The target is large ribosomal subunit protein bL9 from Spiroplasma.

Target sequence: MKVILIKDVKGKGKVNDVIDVADGYAKNYLIKEGFAIPTTSANLAKLNVVLSQQAAQKAATKASLEELKATLEELTLNFKLKVHDNKTFGSVSLTQIEDRLAKEFNLKVDKKKFIDNNNLTSFGLHYLKIKLAPNIIATLKVMVEKKES

Starting minibinder sequence: QHSFRSIFNRRFQRIARRGARLEEEGFMNEEQIQEMERAMEEFEEAFKQFEKEAEQGKLTPASEERFQKRLLKLLISMLQVIFEALEQAAEAQ

The predicted pose of the binder on its target:
């Protein structure tokens, strides 16, 4: 018989799954012990509302991450490094970039979300990739300029 | 050809509508509502000034960059409220 899980059941499914199991297992264990409910028209209607709400929330989160990606890609962060022997003196770290985003834009991006974990050691324009979600990657522009000294 | 100002305004409207929905659904506290309203009002004021200076031919590369940076900061502030509200909505399920 088909039942709707209301708790996770190892090896059978997760909450809100509809599973098809032996009638005795469904009636004498899953339903009796409070792990599942029958697939009545009322229960399926309630489940469909929950699943629709979860899908809408997931879509809203994705749309908001796409907006953040677009906003980040319009930014250019500017840093200055001293020159030593025709090269940069020091580097721009991911921590400095994280701090700059927080200070200038009130944007909290964990440095672990940066795909390349290398400090910036040369002058010029750099493109850093930030993994906002598994399938949403933003490209942040960082300009490293010569500091007059 | 499209205008950066037109793009900013469309993004603002999308973000504002999403915020209004989350507020209506009860997923924002009073501080979040106030921060969203503050950021929206400041965006509209800054956007109006940006348009005015563009129409008057007063924009320089430096002043345009300052306007764009301020508008982006305000959009980010709005998005952070939305992310907090979305997290609260997820916890309510």
């Amino acid at each position: 018989m088909k039942v709707i899980l209301i708790k996770d059941v190892k090896g059978k499914g997760k909450v809100n799954d509809v599973i098809d199991v032996a009638d005795g297992y469904a009636k004498n264990y899953l339903i009796k012990e409070g792990f599942a409910i029958p697939t009545t028209s009322a229960n399926l209607a309630k489940l469909n509302v929950v699943l629709s709400q979860q899908a809408a929330q997931k879509a809203a989160t994705k749309a908001s991450l796409e907006e953040l990606k677009a906003t980040l890609e319009e930014l250019t962060l500017n840093f200055k490094l001293k020159v030593h022997d025709n090269k940069t003196f020091g580097s721009v770290s991911l921590t400095q970039i994280e701090d700059r985003l927080a200070k200038e834009f009130n944007l909290k991006v964990d440095k672990k979300k940066f795909i390349d974990n290398n400090n910036l050691t040369s002058f010029g324009l750099h493109y850093l990739k930030i993994k906002l979600a598994p399938n949403i990657i933003a490209t942040l522009k960082v300009m490293v300029e010569k500091k007059e000294s | 050809q499209h205008s950066f100002r037109s793009i900013f305004n469309r993004r603002f409207q999308r973000i504002a509508r999403r915020g209004a929905r989350l507020e209506e659904e009860g997923f924002m506290n009073e501080e979040q509502i106030q921060e969203m309203e503050r950021a929206m009002e400041e965006f509209e004021e800054a956007f109006k000034q940006f348009e005015k200076e563009a129409e008057q031919g007063k924009l320089t590369p430096a002043s345009e960059e300052r306007f764009q940076k301020r508008l982006l900061k305000l959009l980010i502030s709005m998005l952070q409220v939305i992310f907090e509200a979305l997290e609260q909505a997820a916890e309510a399920q």

Every structure and every change in binding described here is a computed prediction rather than a measurement.

Q: True or false: R18D strengthens predicted binding relative to the starting binder, which is the reference until a design improves on it.

A: False; predicted binding gets far weaker. The binder's Arg18, in helix 1, rests against target Ala63, and with aspartate there the complex cannot be modelled reliably. Aspartate probably offers too little nonpolar surface for the alanine and brings a negative charge near target Glu67.

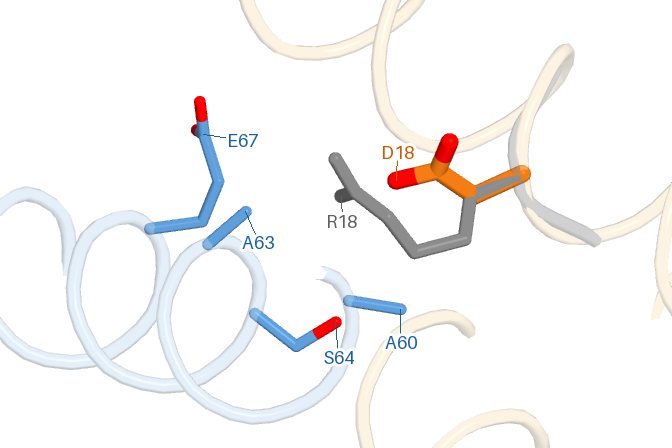
R18D overlaid on the reference pose near target Ala63 and Glu67, with the old side chain gray, the new one orange and target residues blue. These views use one predicted model apiece and draw its polar contacts as dashes; some don't hold up in repeat predictions, and the text doesn't count them.

Q: Is the modelled interaction likely to be reinforced by Q93E?

A: No, it is likely undermined. The binder's terminal Gln93 hydrogen-bonds to target Gln57, whereas Glu93 finds no lasting partner. Glutamate has nearly the same shape but cannot donate a side-chain hydrogen bond, which may explain the loss.

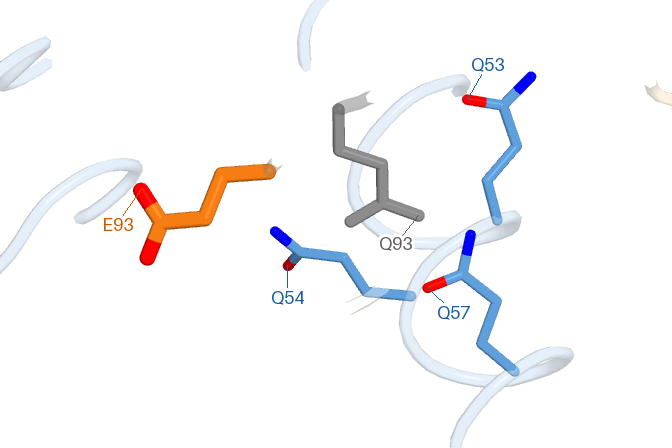
Q93E beside target Gln53, Gln54 and Gln57.

Q: Would R11Q be predicted to mature affinity?

A: No, it sharply erodes predicted affinity. Binder Arg11 lies against target Ala70 and Thr71 and hydrogen-bonds to the threonine. The glutamine design has no dependable placement on the target, suggesting that arginine's reach, its charge or both matter on this acidic stretch of helix.

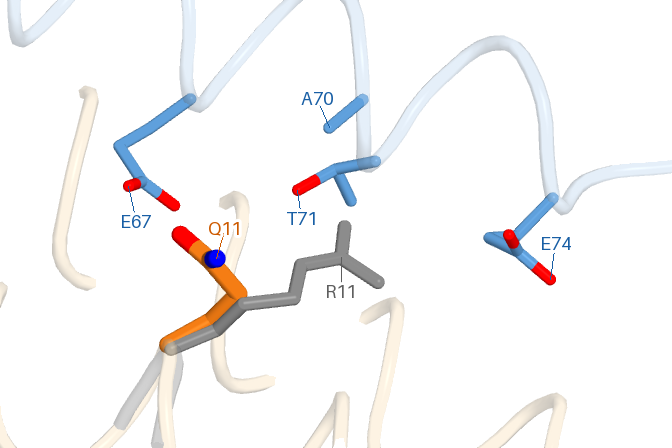
R11Q overlaid on the reference pose, with target Glu67, Ala70, Thr71 and Glu74.

Q: True or false: R11F+I15Y+Q80Y strengthens predicted binding.

A: False; binding is expected to be much weaker. In the reference, binder Arg11 meets target Ala70 and Thr71, binder Ile15 meets target Glu67, and binder Gln80 grazes the target's Asn106 to Lys108. With the aromatic replacements, no convincing complex forms. Losing arginine or adding bulk could be responsible, but the effects cannot be separated.

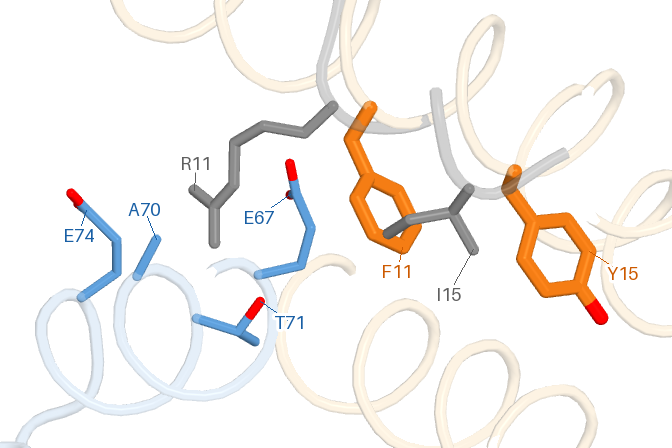
R11F+I15Y overlaid on the reference pose, with target Glu67, Ala70, Thr71 and Glu74.

Q: Is F4H+R11Q+I76E likely to reinforce the computed interaction?

A: No, it is predicted to undermine it severely, leaving the binder's placement uncertain. Binder Phe4 has no stable contact to lose, but Ile76, in helix 3, sits against target Thr71, Phe105 and Leu107. Burying a glutamate in that largely nonpolar patch would presumably be costly. However, R11Q is already very damaging alone, so the cost of I76E remains unknown.

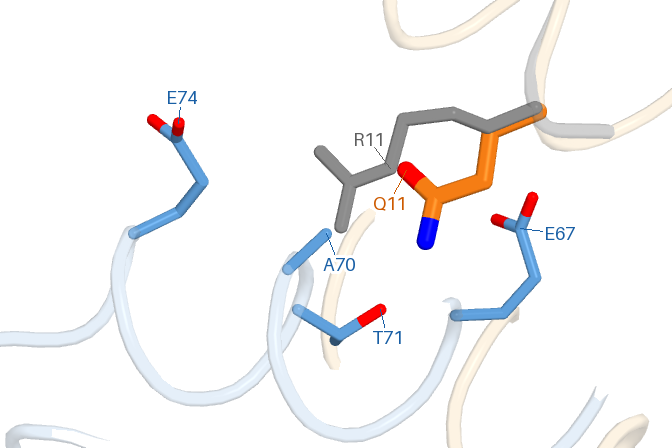
R11Q from this design, overlaid on the reference pose near target Ala70 and Thr71.

Q: Would F4I+E65M+K69L be expected to mature affinity?

A: No, predicted affinity falls steeply. Binder Phe4 and Glu65 make no consistent target contact, while Lys69 forms a salt bridge with target Glu104. Leucine cannot keep that pairing, but with simultaneous substitutions and no trustworthy model of the new complex, the cause is unresolved.

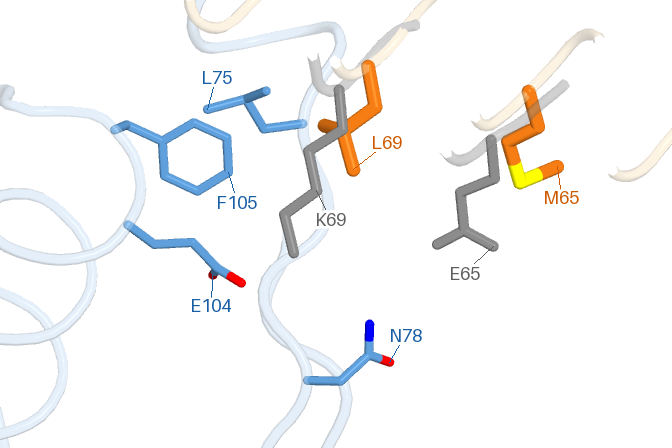
E65M+K69L with target Leu75, Asn78, Glu104 and Phe105.

Q: True or false: Q80L strengthens modelled binding to the target.

A: True, predicted binding improves. Binder Gln80 only brushes target Asn106, Leu107 and Lys108, whereas Leu80 settles against Asn106. A medium-sized nonpolar side chain is probably easier to bury against this loop than an amide, which must give up hydrogen bonds to water. Q80L is carried forward in the new reference.

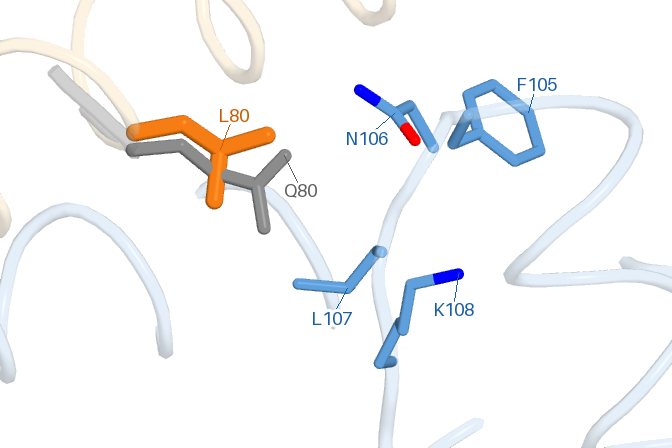
Q80L beside target Phe105, Asn106, Leu107 and Lys108.

Q: Is the predicted interaction likely to be reinforced by L86M?

A: No, it is likely undermined. Binder Leu86 lies on target Ala60 and Thr61, and its backbone hydrogen-bonds to target Gln57. Met86 keeps the packing but loses the bond, and binder Ile15 parts from target Glu67. New contacts from binder Arg11 to target Glu74 and binder Lys73 to target Glu104 evidently do not compensate. The longer, more flexible methionine may seat the helix differently.

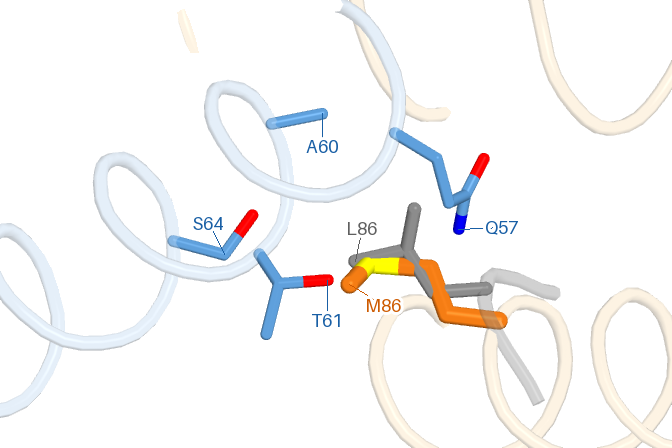
L86M with target Gln57, Ala60, Thr61 and Ser64.

Q: Would F4Y+L72Y+L80Y count as affinity-maturing in the predictions?

A: No, it greatly erodes predicted affinity. Binder Tyr4 loses the faint contact Phe4 has with target Glu74. Binder Tyr72 touches the same target residues as leucine: Thr71, Glu74 and Leu75. Binder Tyr80 trades target Asn106 for Leu107 and Lys108, hydrogen-bonding to the lysine's backbone.

Elsewhere, binder Arg11 leaves target Ala70, binder Phe83 leaves target Ser64, and binder Leu86 loses its hydrogen bond. The larger side chains may together displace the binder, so that a local gain costs contacts along the interface.

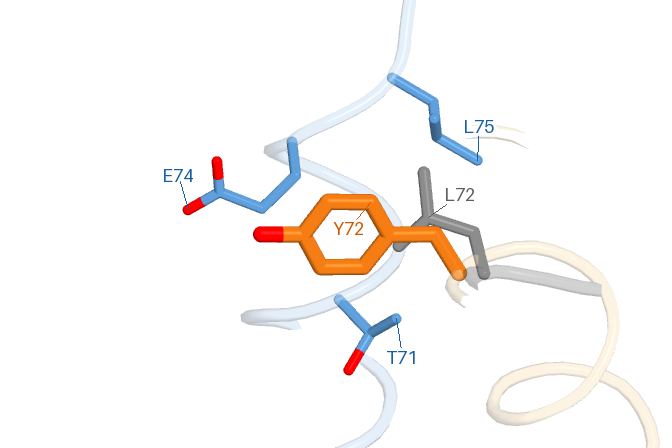
L72Y with target Thr71, Glu74 and Leu75.

Q: True or false: R18I strengthens computed binding.

A: True, binding is predicted to improve. Binder Ile18 covers target Ala63, as arginine does. Binder Arg14, Phe27 and Leu79 gain packing against target Glu67, Gln57 and Ser64, respectively, although binder Leu72 loses target Thr71. Taken with R18D, this suggests that position 18 needs hydrocarbon surface and can do without a positive charge. R18I joins Q80L in the reference.

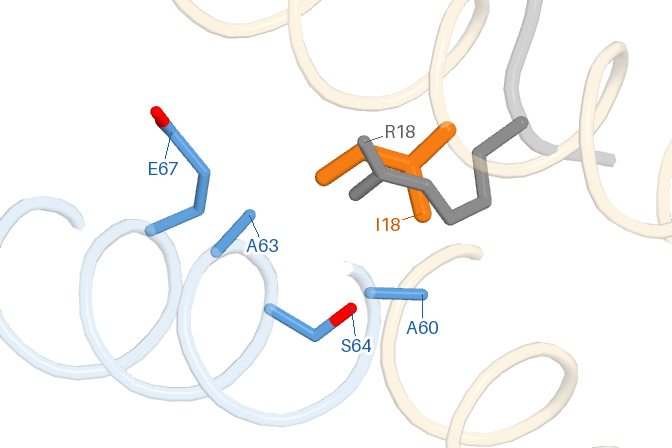
R18I with target Ala60, Ala63, Ser64 and Glu67.

Q: Is F4W+R11K+L80F likely to reinforce the modelled interaction?

A: No, it is predicted to weaken it greatly, and no reliable bound arrangement emerges. In the reference, binder Arg11 forms a salt bridge with target Glu67 and touches Ala70, binder Leu80 meets target Asn106, and binder Phe4 skims target Glu74. Lysine keeps the charge but lacks arginine's broad hydrogen-bonding group. That may matter, though either new ring could also be at fault.

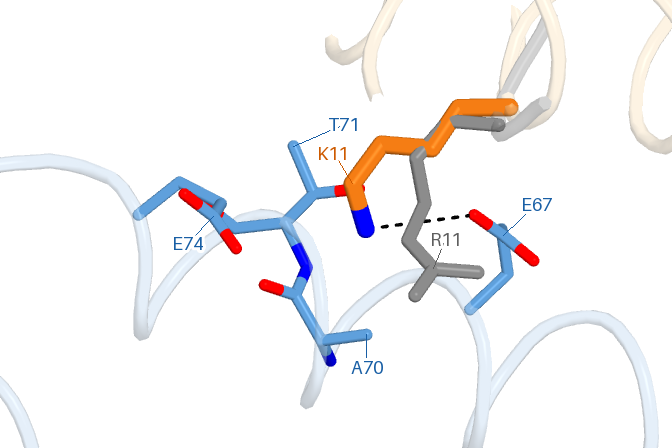
R11K with target Glu67, Ala70, Thr71 and Glu74.

Q: Would E25R+Q68R+L72V be predicted to mature affinity?

A: Yes, predicted affinity rises. Binder Glu25 scarcely reaches target Gln53, whereas Arg25 leans on target Ala56. Binder Gln68 has no regular partner, whereas Arg68 forms a salt bridge with target Glu74. At binder position 72, valine keeps target Leu75 and exchanges Glu74 for Thr71 and Phe105. Binder Ile7 also gains target Glu74, and the binder's own Leu75 replaces its Ile76 against target Thr71.

Complementary charge and a compact nonpolar fit are plausible reasons, but no substitution can be credited individually. All three enter the reference.

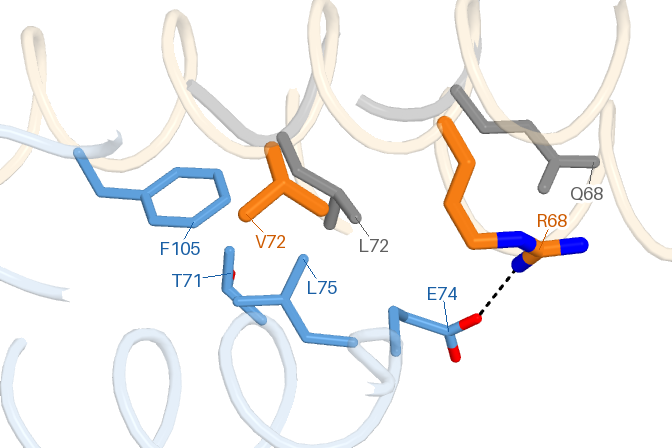
Q68R+L72V with target Thr71, Glu74, Leu75 and Phe105.

Q: True or false: L22S strengthens predicted binding.

A: False; modelled binding gets far weaker. Binder Leu22 only lightly touches target Ala60, and Ser22 makes no persistent contact. That small difference does not explain so large a drop. Further away, binder Ile7 loses target Glu74, binder Arg11 loses its salt bridge to target Glu67, and binder Val72 loses target Phe105. Leucine may support the binder's helices in a way that small, polar serine cannot.

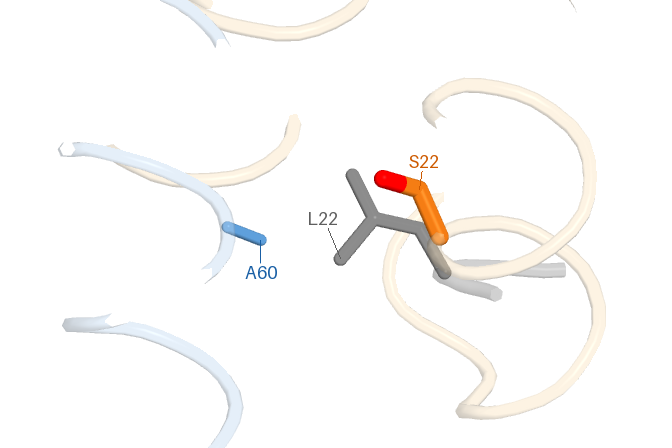
L22S beside target Ala60.

Q: Is the computed interaction likely to be reinforced by K69V?

A: No, it is likely left about as is. In this reference, binder Lys69 no longer pairs with target Glu104 and only skirts target Leu75, Thr76, Asn78 and Phe105. Val69 rests on that phenylalanine, but the contact apparently adds little, so the reference keeps lysine.

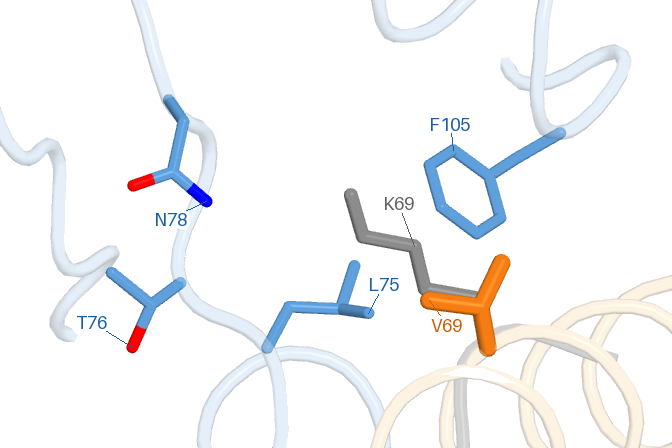
K69V with target Leu75, Thr76, Asn78 and Phe105.

Q: Would F47H+K69V+A89V be expected to mature affinity?

A: No, predicted affinity stays essentially flat. Binder position 47, in helix 2, has no steady target partner with either residue. Binder Val69 again meets target Phe105, and Val89 firms up alanine's marginal contact with target Gln57. Binder Arg11 switches its salt bridge from target Glu67 to Glu74 and gains Thr71, binder Phe27 gains target Ala56, and binder Ile7 loses target Glu74. Gains and losses may cancel, and the reference stands.

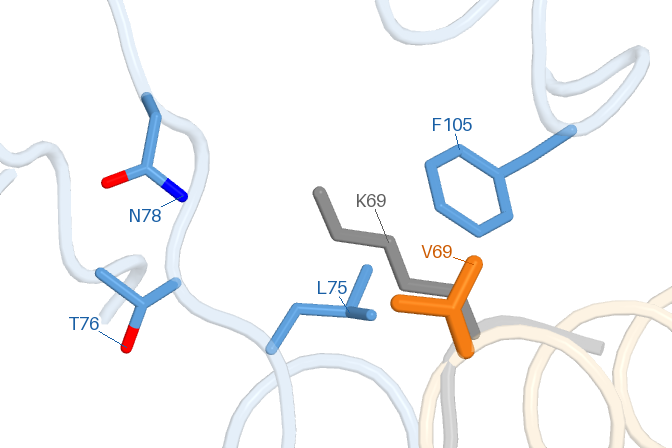
K69V from this design, near target Leu75, Thr76, Asn78 and Phe105.

Q: True or false: I15M+L75F+L79H strengthens modelled binding.

A: False; predicted binding gets weaker. Binder Met15 and Phe75 preserve the contacts with target Glu67 and Thr71, respectively. Binder Leu79 spans target Ser64, Glu67 and Leu68, but His79 keeps only Leu68. Binder Ile7, Leu80 and Phe83 also lose target Glu74, Asn106 and Leu68, respectively, despite new binder contacts with target Ser52, Thr71 and Glu104. The more polar histidine may fit poorly in the middle of the interface, although this design does not isolate it.

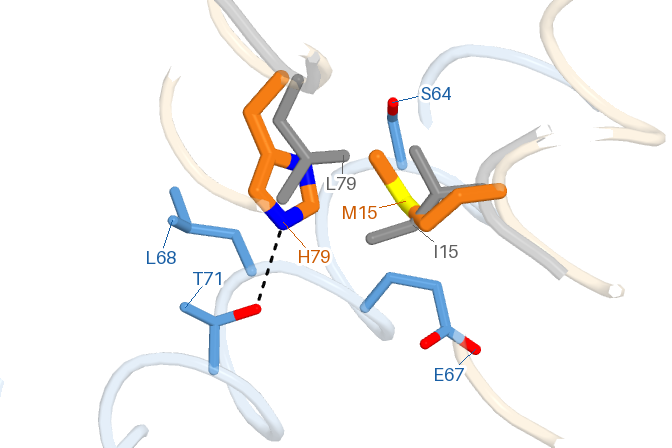
I15M+L79H with target Ser64, Glu67, Leu68 and Thr71.

The best design overall carries R18I+E25R+Q68R+L72V+Q80L. It is predicted to bind far better than the starting binder, and its interface is modelled with confidence.

Final sequence: QHSFRSIFNRRFQRIARIGARLEERGFMNEEQIQEMERAMEEFEEAFKQFEKEAEQGKLTPASEERFRKRLVKLLISMLLVIFEALEQAAEAQ

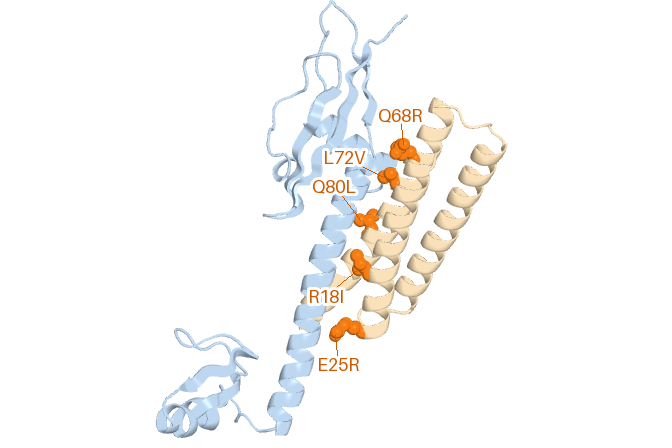
The whole final complex, with the target pale blue, the binder pale orange and the side chains that differ from the start as orange spheres.

For this target, the predictions favor a nonpolar face on binder helix 3. Binder Val72, Leu75 and Ile76 cover the patch formed by target Thr71, Leu75, Phe105 and Leu107, while binder Leu79, Phe83 and Leu86 follow the target helix from Leu68 back to Gln57. Leucine is preferred to glutamine at binder position 80 and to methionine at 86.

On binder helix 1, they favor isoleucine at 18 against target Ala63, and leucine at 22 despite its minimal contact. Arginines at binder positions 11, 14 and 68 complement target Glu67 and Glu74, though the benefit of binder Arg68 is seen only together with Arg25 and Val72.

The predictions argue against replacing binder Arg11, placing acidic residues at 18 or 93, or putting serine at 22. Designs that add several aromatic residues at once also fare poorly, and extra contacts at binder positions 69 and 89 bring no clear predicted gain.